The target is the bacterial small ribosomal subunit protein bS20.

Target sequence: MANHKSAIKAHEQSLQRRDRNNRMKSRVRRAIRAARSAIGAVDGGNEDQASSARESIRATSALIDKLAGKGVIHRNAAARHKSRLEKRMRKASAPAPEG

Starting antibody Fv, with heavy (H:) and light (L:) chains each numbered sequentially: VH: QVQLQQPGAELVKPGASVKLSCKASGYTFRYQFMNWVKQRPGQGLEWIGNIFPALEFINYNERFKSKATLTVDTSSSTAYMQLSSLTSDDSAVYYCARDKVGYGTIEYWGQGTLVTVSA VL: EIVMTQAAPSVPVTPGESVSISCRSSKSLVQSNGYSSLYWFLQRPGQSPQLLIYRNSETVSGVPDRFSGSGSGTAFTLRISRVEAEDVGVYYCLQNFTIEYTFGAGTKLELK

Predicted structure:
């Protein structure tokens, strides 16, 4: 009797955790996409666009770190996401060749 | 020019809620953190929380998690903070403040809204 | 999480003298890029706070050069040389090493 009710409750809690994790992973993907869009909008020398892109990276990185601390995202994947965003920002910030 | 416009004062009754506004102009609102800071008369600054509008990514000081709710309306470039279940301890000036470009420190401050909780 | 401590609640000063205001953090504020996530604000009577120093040692444009920041790790100092009457107010340190910021309690600068 008690084991049956406990097993049902444990199963329901497992389903809720999976759904929450899936929503959080989707949130991370949307955040990364938004940061990449902000980076792609940077026009060399435009301080507002560069600032917006850098702040988008900071916000996305903070979200990624929170979810890695909760076990939603593997620590190695979190590090790769952050590294790829910073690399993309460095390329967007490079001076255009004079031509 | 970056500008943050706040109402000067709000008079509210104990137990009620109030929703404070912060109208932003002069920058790309959705891509900058907006901070909220409390200051009781003669007291220091307390960071309440911030919100990144594009993601609605909200971070709270733990002490304020059950008191404050941060929202934004990106179409009007306005940030909001709702304070619930008001008591006399909530009587204070409340600032909105935007981060500095590049490294995320508070740089641009509104003039503050004085909230007075009085019967 | 990160506690910021300004041990002196007030500092008296004679105009023309120099003064130092201290701030300590419960954790190192050094970012991976080498910058310290430590900031100084002045709040003059009746005004909103004003940013003076960012990243520990960088002076905001328009702030007089008599203001300087120094220190590293967990111990930080704001130095004001040749104090003027307009420097009266409360000085706050702030950390943004994490996305969740913390102010120090403030140090009031008073003229003797």
């Amino acid at each position: 009797m008690a084991n049956h009710k406990s097993a049902i409750k444990a199963h329901e809690q497992s389903l809720q955790r999976r759904d929450r994790n899936n929503r959080m992973k989707s949130r991370v993907r949307r955040a990364i996409r938004a940061a990449r869009s902000a980076i792609g909008a940077v026009d060399g020398g435009n301080e507002d666009q560069a600032s917006s892109a850098r702040e988008s990276i900071r916000a996305t990185s903070a979200l990624i770190d929170k979810l890695a601390g909760k076990g939603v995202i593997h620590r190695n994947a979190a590090a790769r996401h952050k590294s790829r965003l910073e690399k993309r920002m460095r390329k967007a910030s490079a001076p255009a060749p004079e031509g | 020019q970056v500008q943050l416009q706040q109402p000067g004062a709000e008079l509210v009754k104990p137990g009620a809620s109030v929703k404070l506004s912060c109208k932003a102009s002069g920058y790309t609102f959705r891509y900058q953190f907006m901070n909220w800071v409390k200051q009781r008369p003669g007291q220091g600054l307390e960071w309440i929380g911030n919100i990144f509008p594009a993601l609605e990514f909200i971070n709270y000081n733990e002490r304020f998690k059950s008191k404050a709710t941060l929202t934004v309306d990106t179409s009007s470039s306005t940030a909001y903070m709702q304070l619930s279940s008001l008591t006399s301890d909530d009587s204070a000036v409340y600032y909105c403040a935007r981060d500095k470009v590049g490294y995320g420190t508070i740089e641009y401050w509104g003039q503050g809204t004085l909230v007075t909780v009085s019967a | 999480e990160i506690v910021m401590t300004q041990a002196a609640p007030s500092v008296p000063v004679t105009p023309g003298e120099s003064v130092s205001i201290s701030c300590r953090s419960s954790k190192s504020l050094v970012q991976s890029n080498g910058y310290s996530s430590l900031y100084w604000f002045l709040q003059r009577p009746g005004q909103s706070p004003q940013l003076l120093i960012y990243r520990n040692s960088e002076t905001v444009s328009g702030v007089p050069d008599r203001f300087s920041g120094s220190g590293s790790g967990t111990a930080f100092t704001l130095r004001i040389s040749r104090v003027e009457a307009e420097d009266v107010g409360v000085y706050y340190c702030l950390q943004n090493f994490t996305i969740e910021y913390t102010f120090g309690a403030g140090t009031k600068l008073e003229l003797k």

All structures and binding effects here are computed estimates that still await experimental testing.

Problem. Is a variant with lysine in place of H:Tyr27 and serine in place of H:Thr28 predicted to sacrifice binding strength?

Solution. Yes, predicted strength is sacrificed. In CDR-H1, H:Tyr27 grazes the target's Asp48 (target residues carry no prefix), and H:Thr28 hydrogen-bonds to it. The lysine finds no lasting partner, and the serine only brushes Ser52. The H:Leu55 backbone gains a hydrogen bond to Arg27, but losing the hold on Asp48 probably matters more. Neither substitution can be blamed individually.

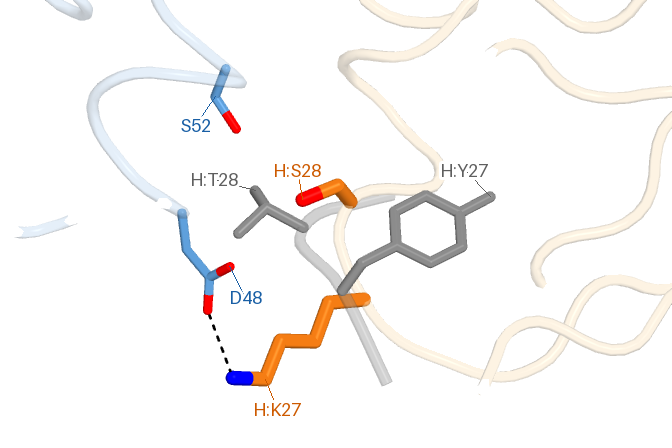
Serine at H:28 and lysine at H:27 are shown with Asp48 and Ser52, with old side chains gray, new ones orange and target residues blue. The close-ups each come from a single predicted structure, whose polar contacts are dashed; the description keeps to bonds found in a majority of the models.

Problem. Is histidine in place of H:Phe52 expected to increase affinity for the target?

Solution. No; a large decrease is expected. This CDR-H2 phenylalanine lies against Glu55, Ser56 and Ala59 on a target helix. With histidine, the antibody cannot be placed reliably. A smaller, more polar ring probably covers this surface less well.

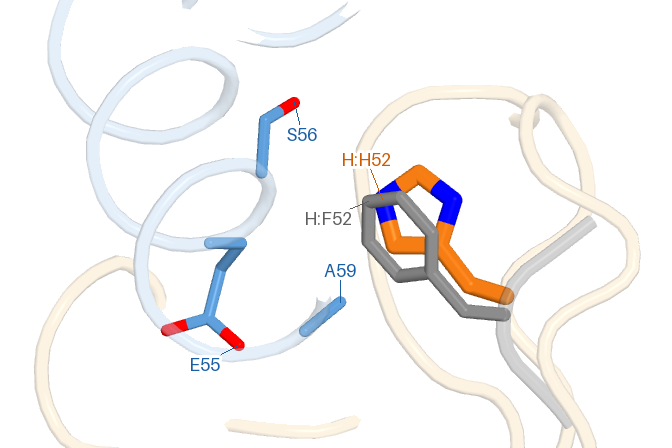
Histidine at H:52, overlaid on the parent's pose, is shown with Glu55, Ser56 and Ala59.

Problem. What would you expect lysine in place of H:Thr28, with threonine in place of H:Val101, to do to binding?

Solution. Probably weaken it greatly. In the parent sequence, H:Thr28 bonds to Asp48, and H:Val101 in CDR-H3 rests on Ser51. The variant has no dependable binding position. A long, flexible lysine may fail to replace a short hydroxyl's hydrogen bond, while threonine makes a nonpolar contact polar, but their effects cannot be separated.

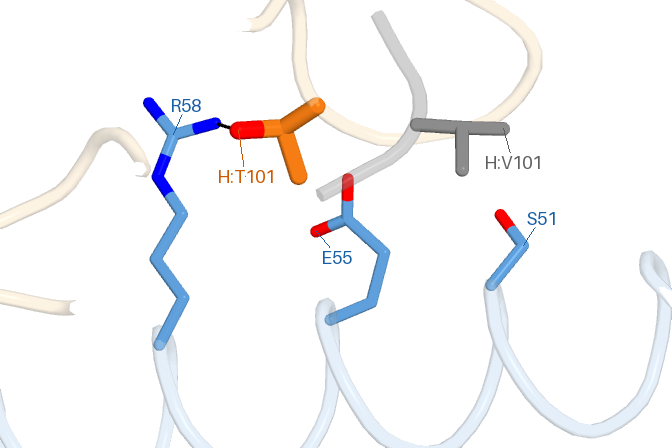
Threonine at H:101 is shown with Ser51, Glu55 and Arg58.

Problem. Does tyrosine in place of H:Glu56 cost predicted binding strength?

Solution. Yes, a great deal. The CDR-H2 glutamate makes only glancing contact with Arg27, yet the tyrosine variant yields no trustworthy arrangement of the complex. So faint a contact does not explain the loss, though a negative charge near the arginine may be useful.

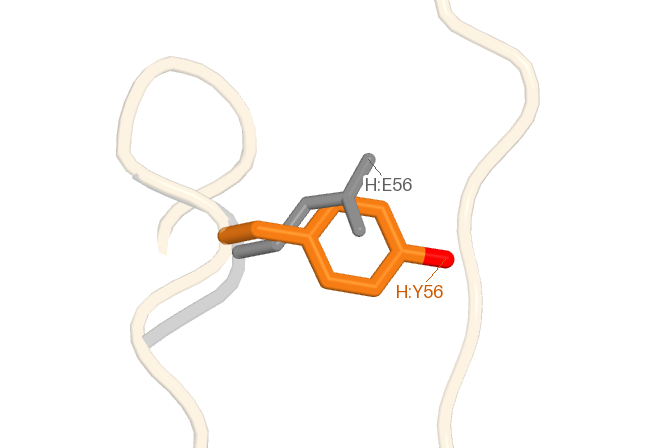
Tyrosine at H:56 is overlaid on the parent's pose, with no target residue near enough to draw.

Problem. Should glutamate in place of H:Tyr27 raise the computed affinity?

Solution. No; a steep fall is expected. The tyrosine just reaches Asp48, and with glutamate the binding position becomes uncertain. Repulsion between the acids is plausible. Since the variant with lysine here also loses ground, the ring itself may help shape CDR-H1.

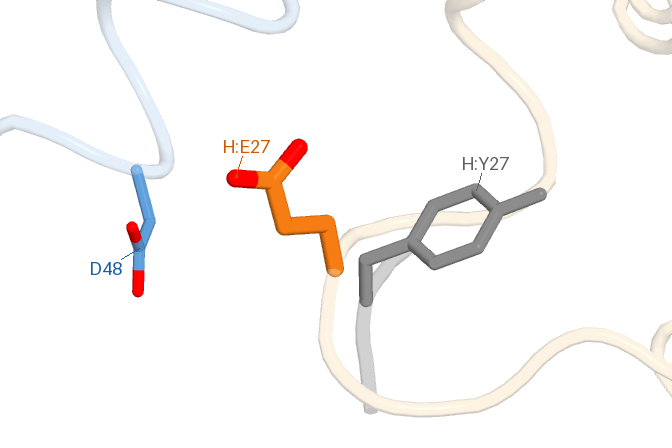
Glutamate at H:27 is shown with Asp48.

Problem. What effect, if any, would you expect from arginine in place of H:Gly104?

Solution. Probably much weaker binding. This CDR-H3 glycine sits at the fringe of Glu55 and Arg58, and the arginine variant has no convincing fit. Although arginine could pair with Glu55, it may crowd the site, repel Arg58 or restrict a loop that needs glycine's flexibility.

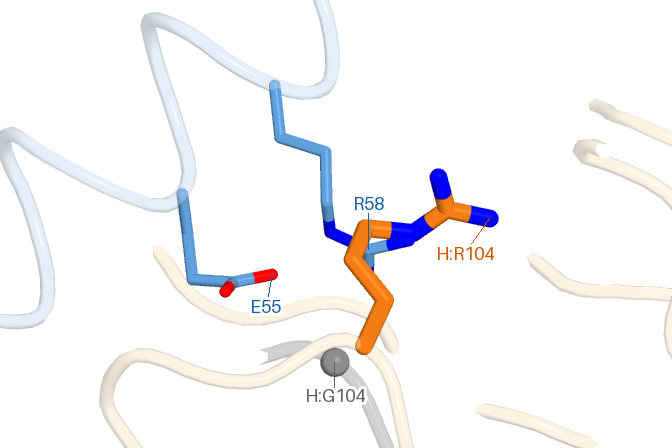
Arginine at H:104, overlaid on the parent's pose, is shown with Glu55 and Arg58.

Problem. Is modelled binding strength sacrificed with glycine in place of H:Tyr27 and isoleucine in place of H:Leu55?

Solution. Yes, modelled strength falls. In CDR-H2, isoleucine keeps leucine's contact with Ala31 and also reaches Ala59. Glycine, however, gives up the light touch on Asp48, and the hydrogen bonds from H:Thr28 to Asp48 and from H:Gln32 to Ser51 disappear. These losses all lie in CDR-H1, suggesting that removing the ring loosens that loop.

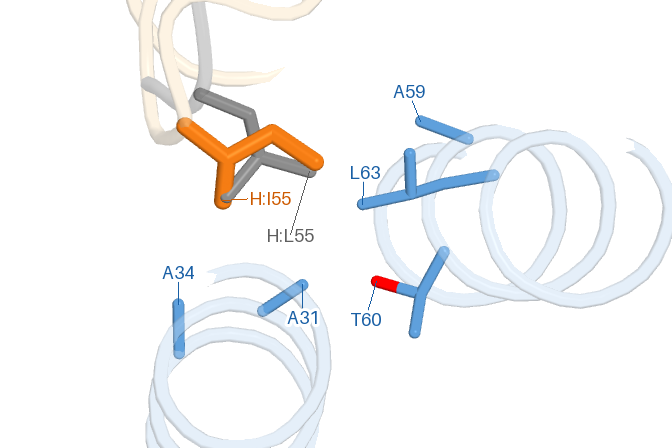
Isoleucine at H:55 is shown with Ala31, Ala34, Ala59, Thr60 and Leu63.

Problem. Is isoleucine in place of H:Leu55, on its own, expected to increase affinity?

Solution. Yes, an increase is expected, and this variant becomes the parent sequence. Both side chains rest against Ala31, so the contacts alone do not explain the gain. Isoleucine branches nearer the backbone and may fit this small nonpolar patch more snugly. The result also points to glycine as the liability in the previous variant.

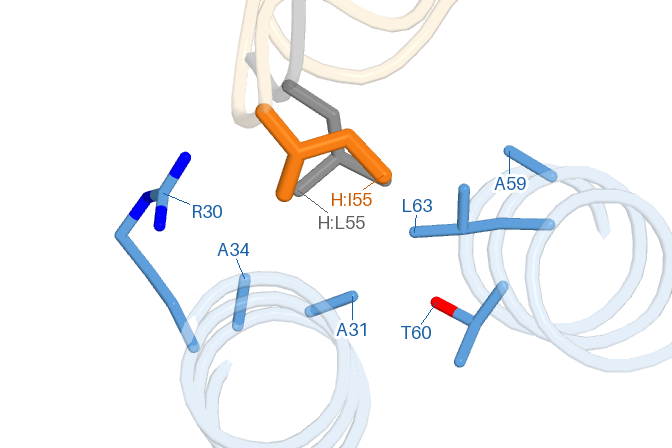
Isoleucine at H:55 is shown with Arg30, Ala31, Ala34, Ala59, Thr60 and Leu63.

Problem. What would you expect threonine in place of H:Phe52 to do to binding strength?

Solution. Probably reduce it sharply. The ring that covers Glu55, Ser56 and Ala59 is gone, and no credible docking emerges. Like histidine, threonine is smaller and more polar than phenylalanine, which suggests that this position needs a broad hydrophobic face.

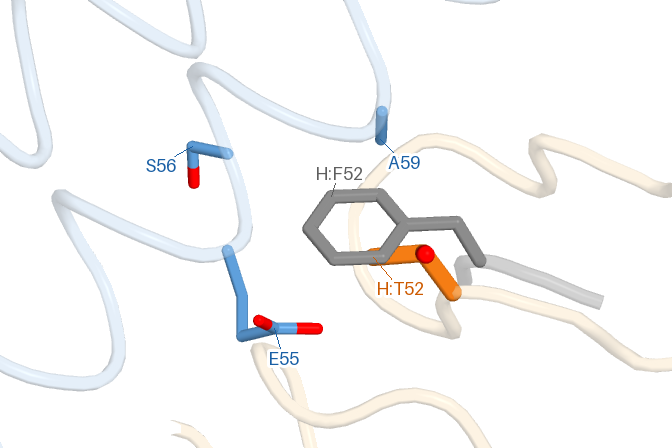
Threonine at H:52, overlaid on the parent's pose, is shown with Glu55, Ser56 and Ala59.

Problem. Does phenylalanine in place of H:Tyr31, with aspartate in place of H:Glu56, sacrifice predicted strength?

Solution. No, predicted strength improves, and both substitutions join H:Ile55 in the parent sequence. In CDR-H1, phenylalanine retains tyrosine's packing against Ala38 and Ser52, so the hydroxyl seems dispensable. Aspartate keeps the negative charge, and its backbone hydrogen-bonds to Arg27, which glutamate only skims. H:Ile55 also gains contact with Ala59. CDR-H2 may be settling closer, but neither substitution can take sole credit.

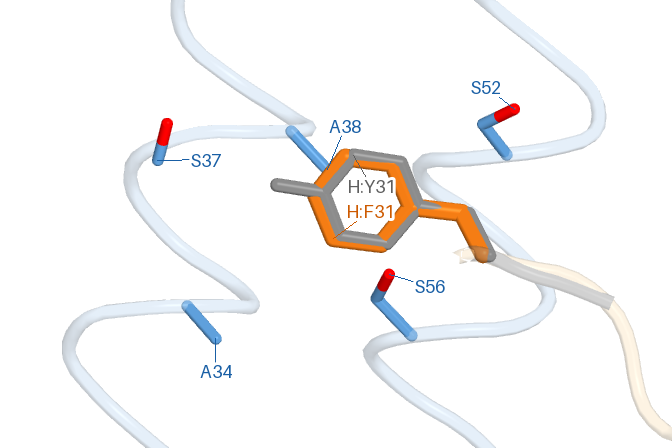
Phenylalanine at H:31 is shown with Ala34, Ser37, Ala38, Ser52 and Ser56.

Problem. Is affinity expected to rise with tyrosine in place of H:Gln32 and asparagine in place of H:Asp99?

Solution. No; a large drop is expected. The CDR-H1 glutamine hydrogen-bonds to Ser51 and leans on Glu55, whereas tyrosine bonds to Asp48 and lies across Ser51, Ser52 and Glu55. In CDR-H3, asparagine removes aspartate's unfavorable charge near Glu55, which it merely brushes, but forfeits the salt bridge to Arg58.

The H:Thr28 backbone bond to Asp48 also goes, as does the packing of H:Phe33 on Arg58 and of H:Phe57 on Ala59. The salt bridge may be worth more than the repulsion costs, though the paired substitutions leave this unproven.

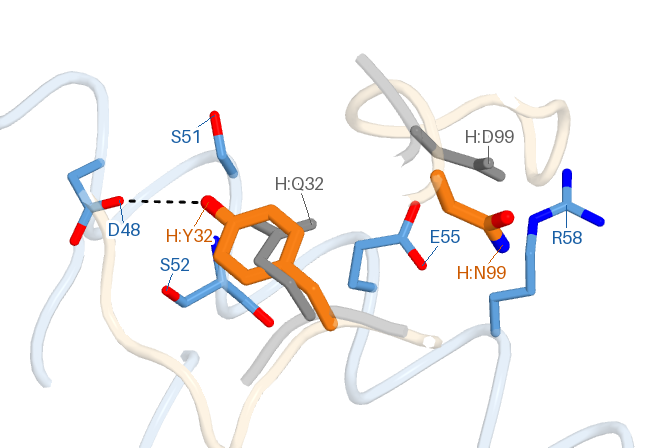
Tyrosine at H:32 and asparagine at H:99 are shown with Asp48, Ser51, Ser52, Glu55 and Arg58.

Problem. In the current parent sequence, what would you expect from histidine in place of H:Phe52?

Solution. Probably far weaker binding again. Phenylalanine still spans Glu55, Ser56 and Ala59, and histidine once more leaves the complex poorly defined. The gains nearby apparently cannot compensate for losing this hydrophobic ring.

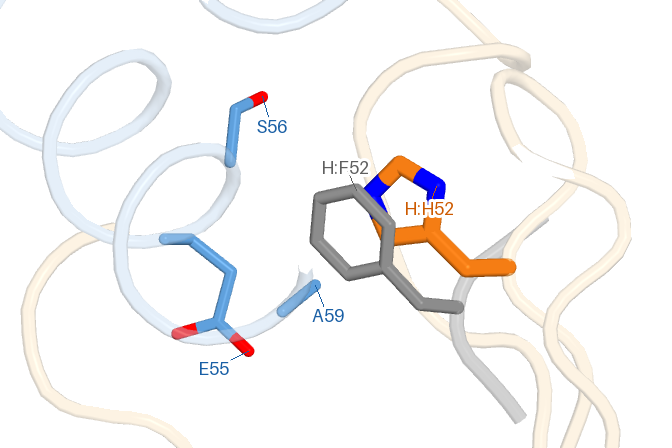
Histidine at H:52 is shown with Glu55, Ser56 and Ala59.

Problem. Do tyrosines in place of both H:Gln32 and H:Phe33 sacrifice computed binding strength?

Solution. Yes, and heavily. H:Tyr32 trades glutamine's bond to Ser51 for bonds to the side chains and backbones of Asp48 and Ser52, while packing against Ser51, Ser52 and Glu55. Its neighbor H:Tyr33 keeps phenylalanine's contacts with Arg58 and Ala59, and the H:Gly102 backbone gains a bond to Glu55.

However, the H:Thr28 backbone releases Asp48, H:Phe57 leaves Ala59, and L:Ile99 leaves Arg58. The added bulk may shift the antibody, so that new hydrogen bonds come at the expense of established packing.

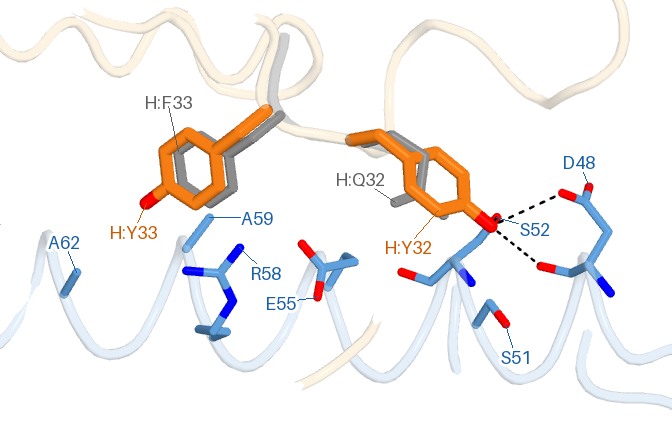
Tyrosines at H:32 and H:33 are shown with Asp48, Ser51, Ser52, Glu55, Arg58, Ala59 and Ala62.

Problem. Is tyrosine in place of H:Gln32, by itself, expected to increase affinity?

Solution. No; a decrease is expected. Tyrosine reproduces glutamine's hydrogen bond to Ser51 and its packing on Glu55, but the H:Thr28 backbone bond to Asp48 is lost. That bond vanishes in every variant with H:Tyr32, suggesting that the ring displaces CDR-H1. The decline is milder than in either paired variant, so asparagine at H:99 and tyrosine at H:33 each probably add harm alongside it.

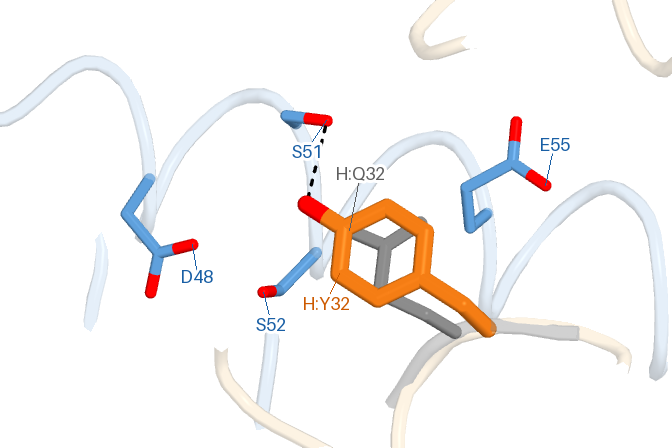
Tyrosine at H:32 is shown with Asp48, Ser51, Ser52 and Glu55.

Problem. What would you expect alanine in place of H:Val101 to do to binding, if anything?

Solution. Probably next to nothing, and the parent sequence is kept. Valine here touches Ser51, Arg54 and Glu55. Alanine retains Ser51 and Glu55 but falls short of Arg54, and H:Gln32 stops packing against Glu55. The lost contacts appear to contribute little.

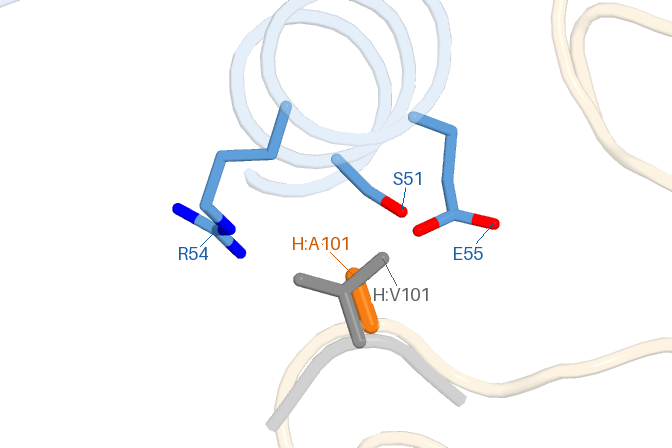
Alanine at H:101 is shown with Ser51, Arg54 and Glu55.

The best design overall has phenylalanine in place of H:Tyr31, isoleucine in place of H:Leu55 and aspartate in place of H:Glu56. Its interface is confidently modelled, and it is predicted to bind far better than the starting antibody.

Final sequence: VH: QVQLQQPGAELVKPGASVKLSCKASGYTFRFQFMNWVKQRPGQGLEWIGNIFPAIDFINYNERFKSKATLTVDTSSSTAYMQLSSLTSDDSAVYYCARDKVGYGTIEYWGQGTLVTVSA VL: EIVMTQAAPSVPVTPGESVSISCRSSKSLVQSNGYSSLYWFLQRPGQSPQLLIYRNSETVSGVPDRFSGSGSGTAFTLRISRVEAEDVGVYYCLQNFTIEYTFGAGTKLELK

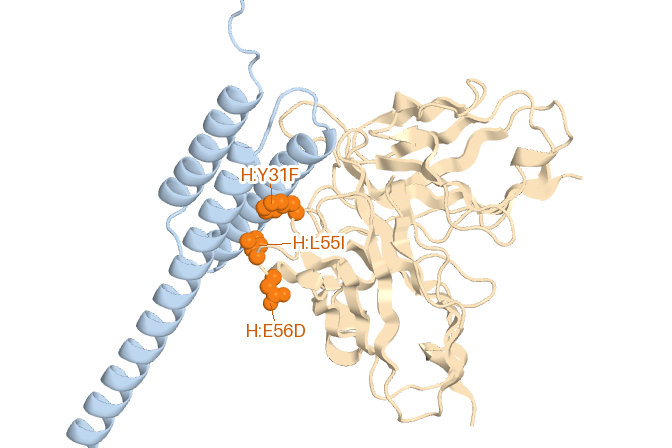
The final complex is shown with the target pale blue, the binder pale orange and the side chains that differ from the start as orange spheres.

Against this helical surface, the predictions favor hydrophobic side chains around Ala59. Phenylalanine at H:52 has the firmest support, along with isoleucine at H:55 reaching to Ala31. H:Phe31 covers Ala38 and Ser52, while H:Phe33 covers Arg58 and Ala59. H:Phe57 and L:Ile99 extend the packing toward Ala62, although neither is varied here. Either valine or alanine serves at H:101.

The favored polar contacts are H:Thr28 with Asp48, H:Gln32 with Ser51, the H:Asp56 backbone with Arg27, and the salt bridge from H:Asp99 to Arg58. At Lys66, a hydrogen bond from H:Asn59 and a salt bridge from L:Glu100 persist, both untested by substitution.

The predictions argue against smaller polar residues at H:52, tyrosine at H:32 or H:56, arginine in place of H:Gly104, and giving up H:Tyr27, however light its contact. They favor modest changes in shape that preserve the existing packing and the hold on Asp48.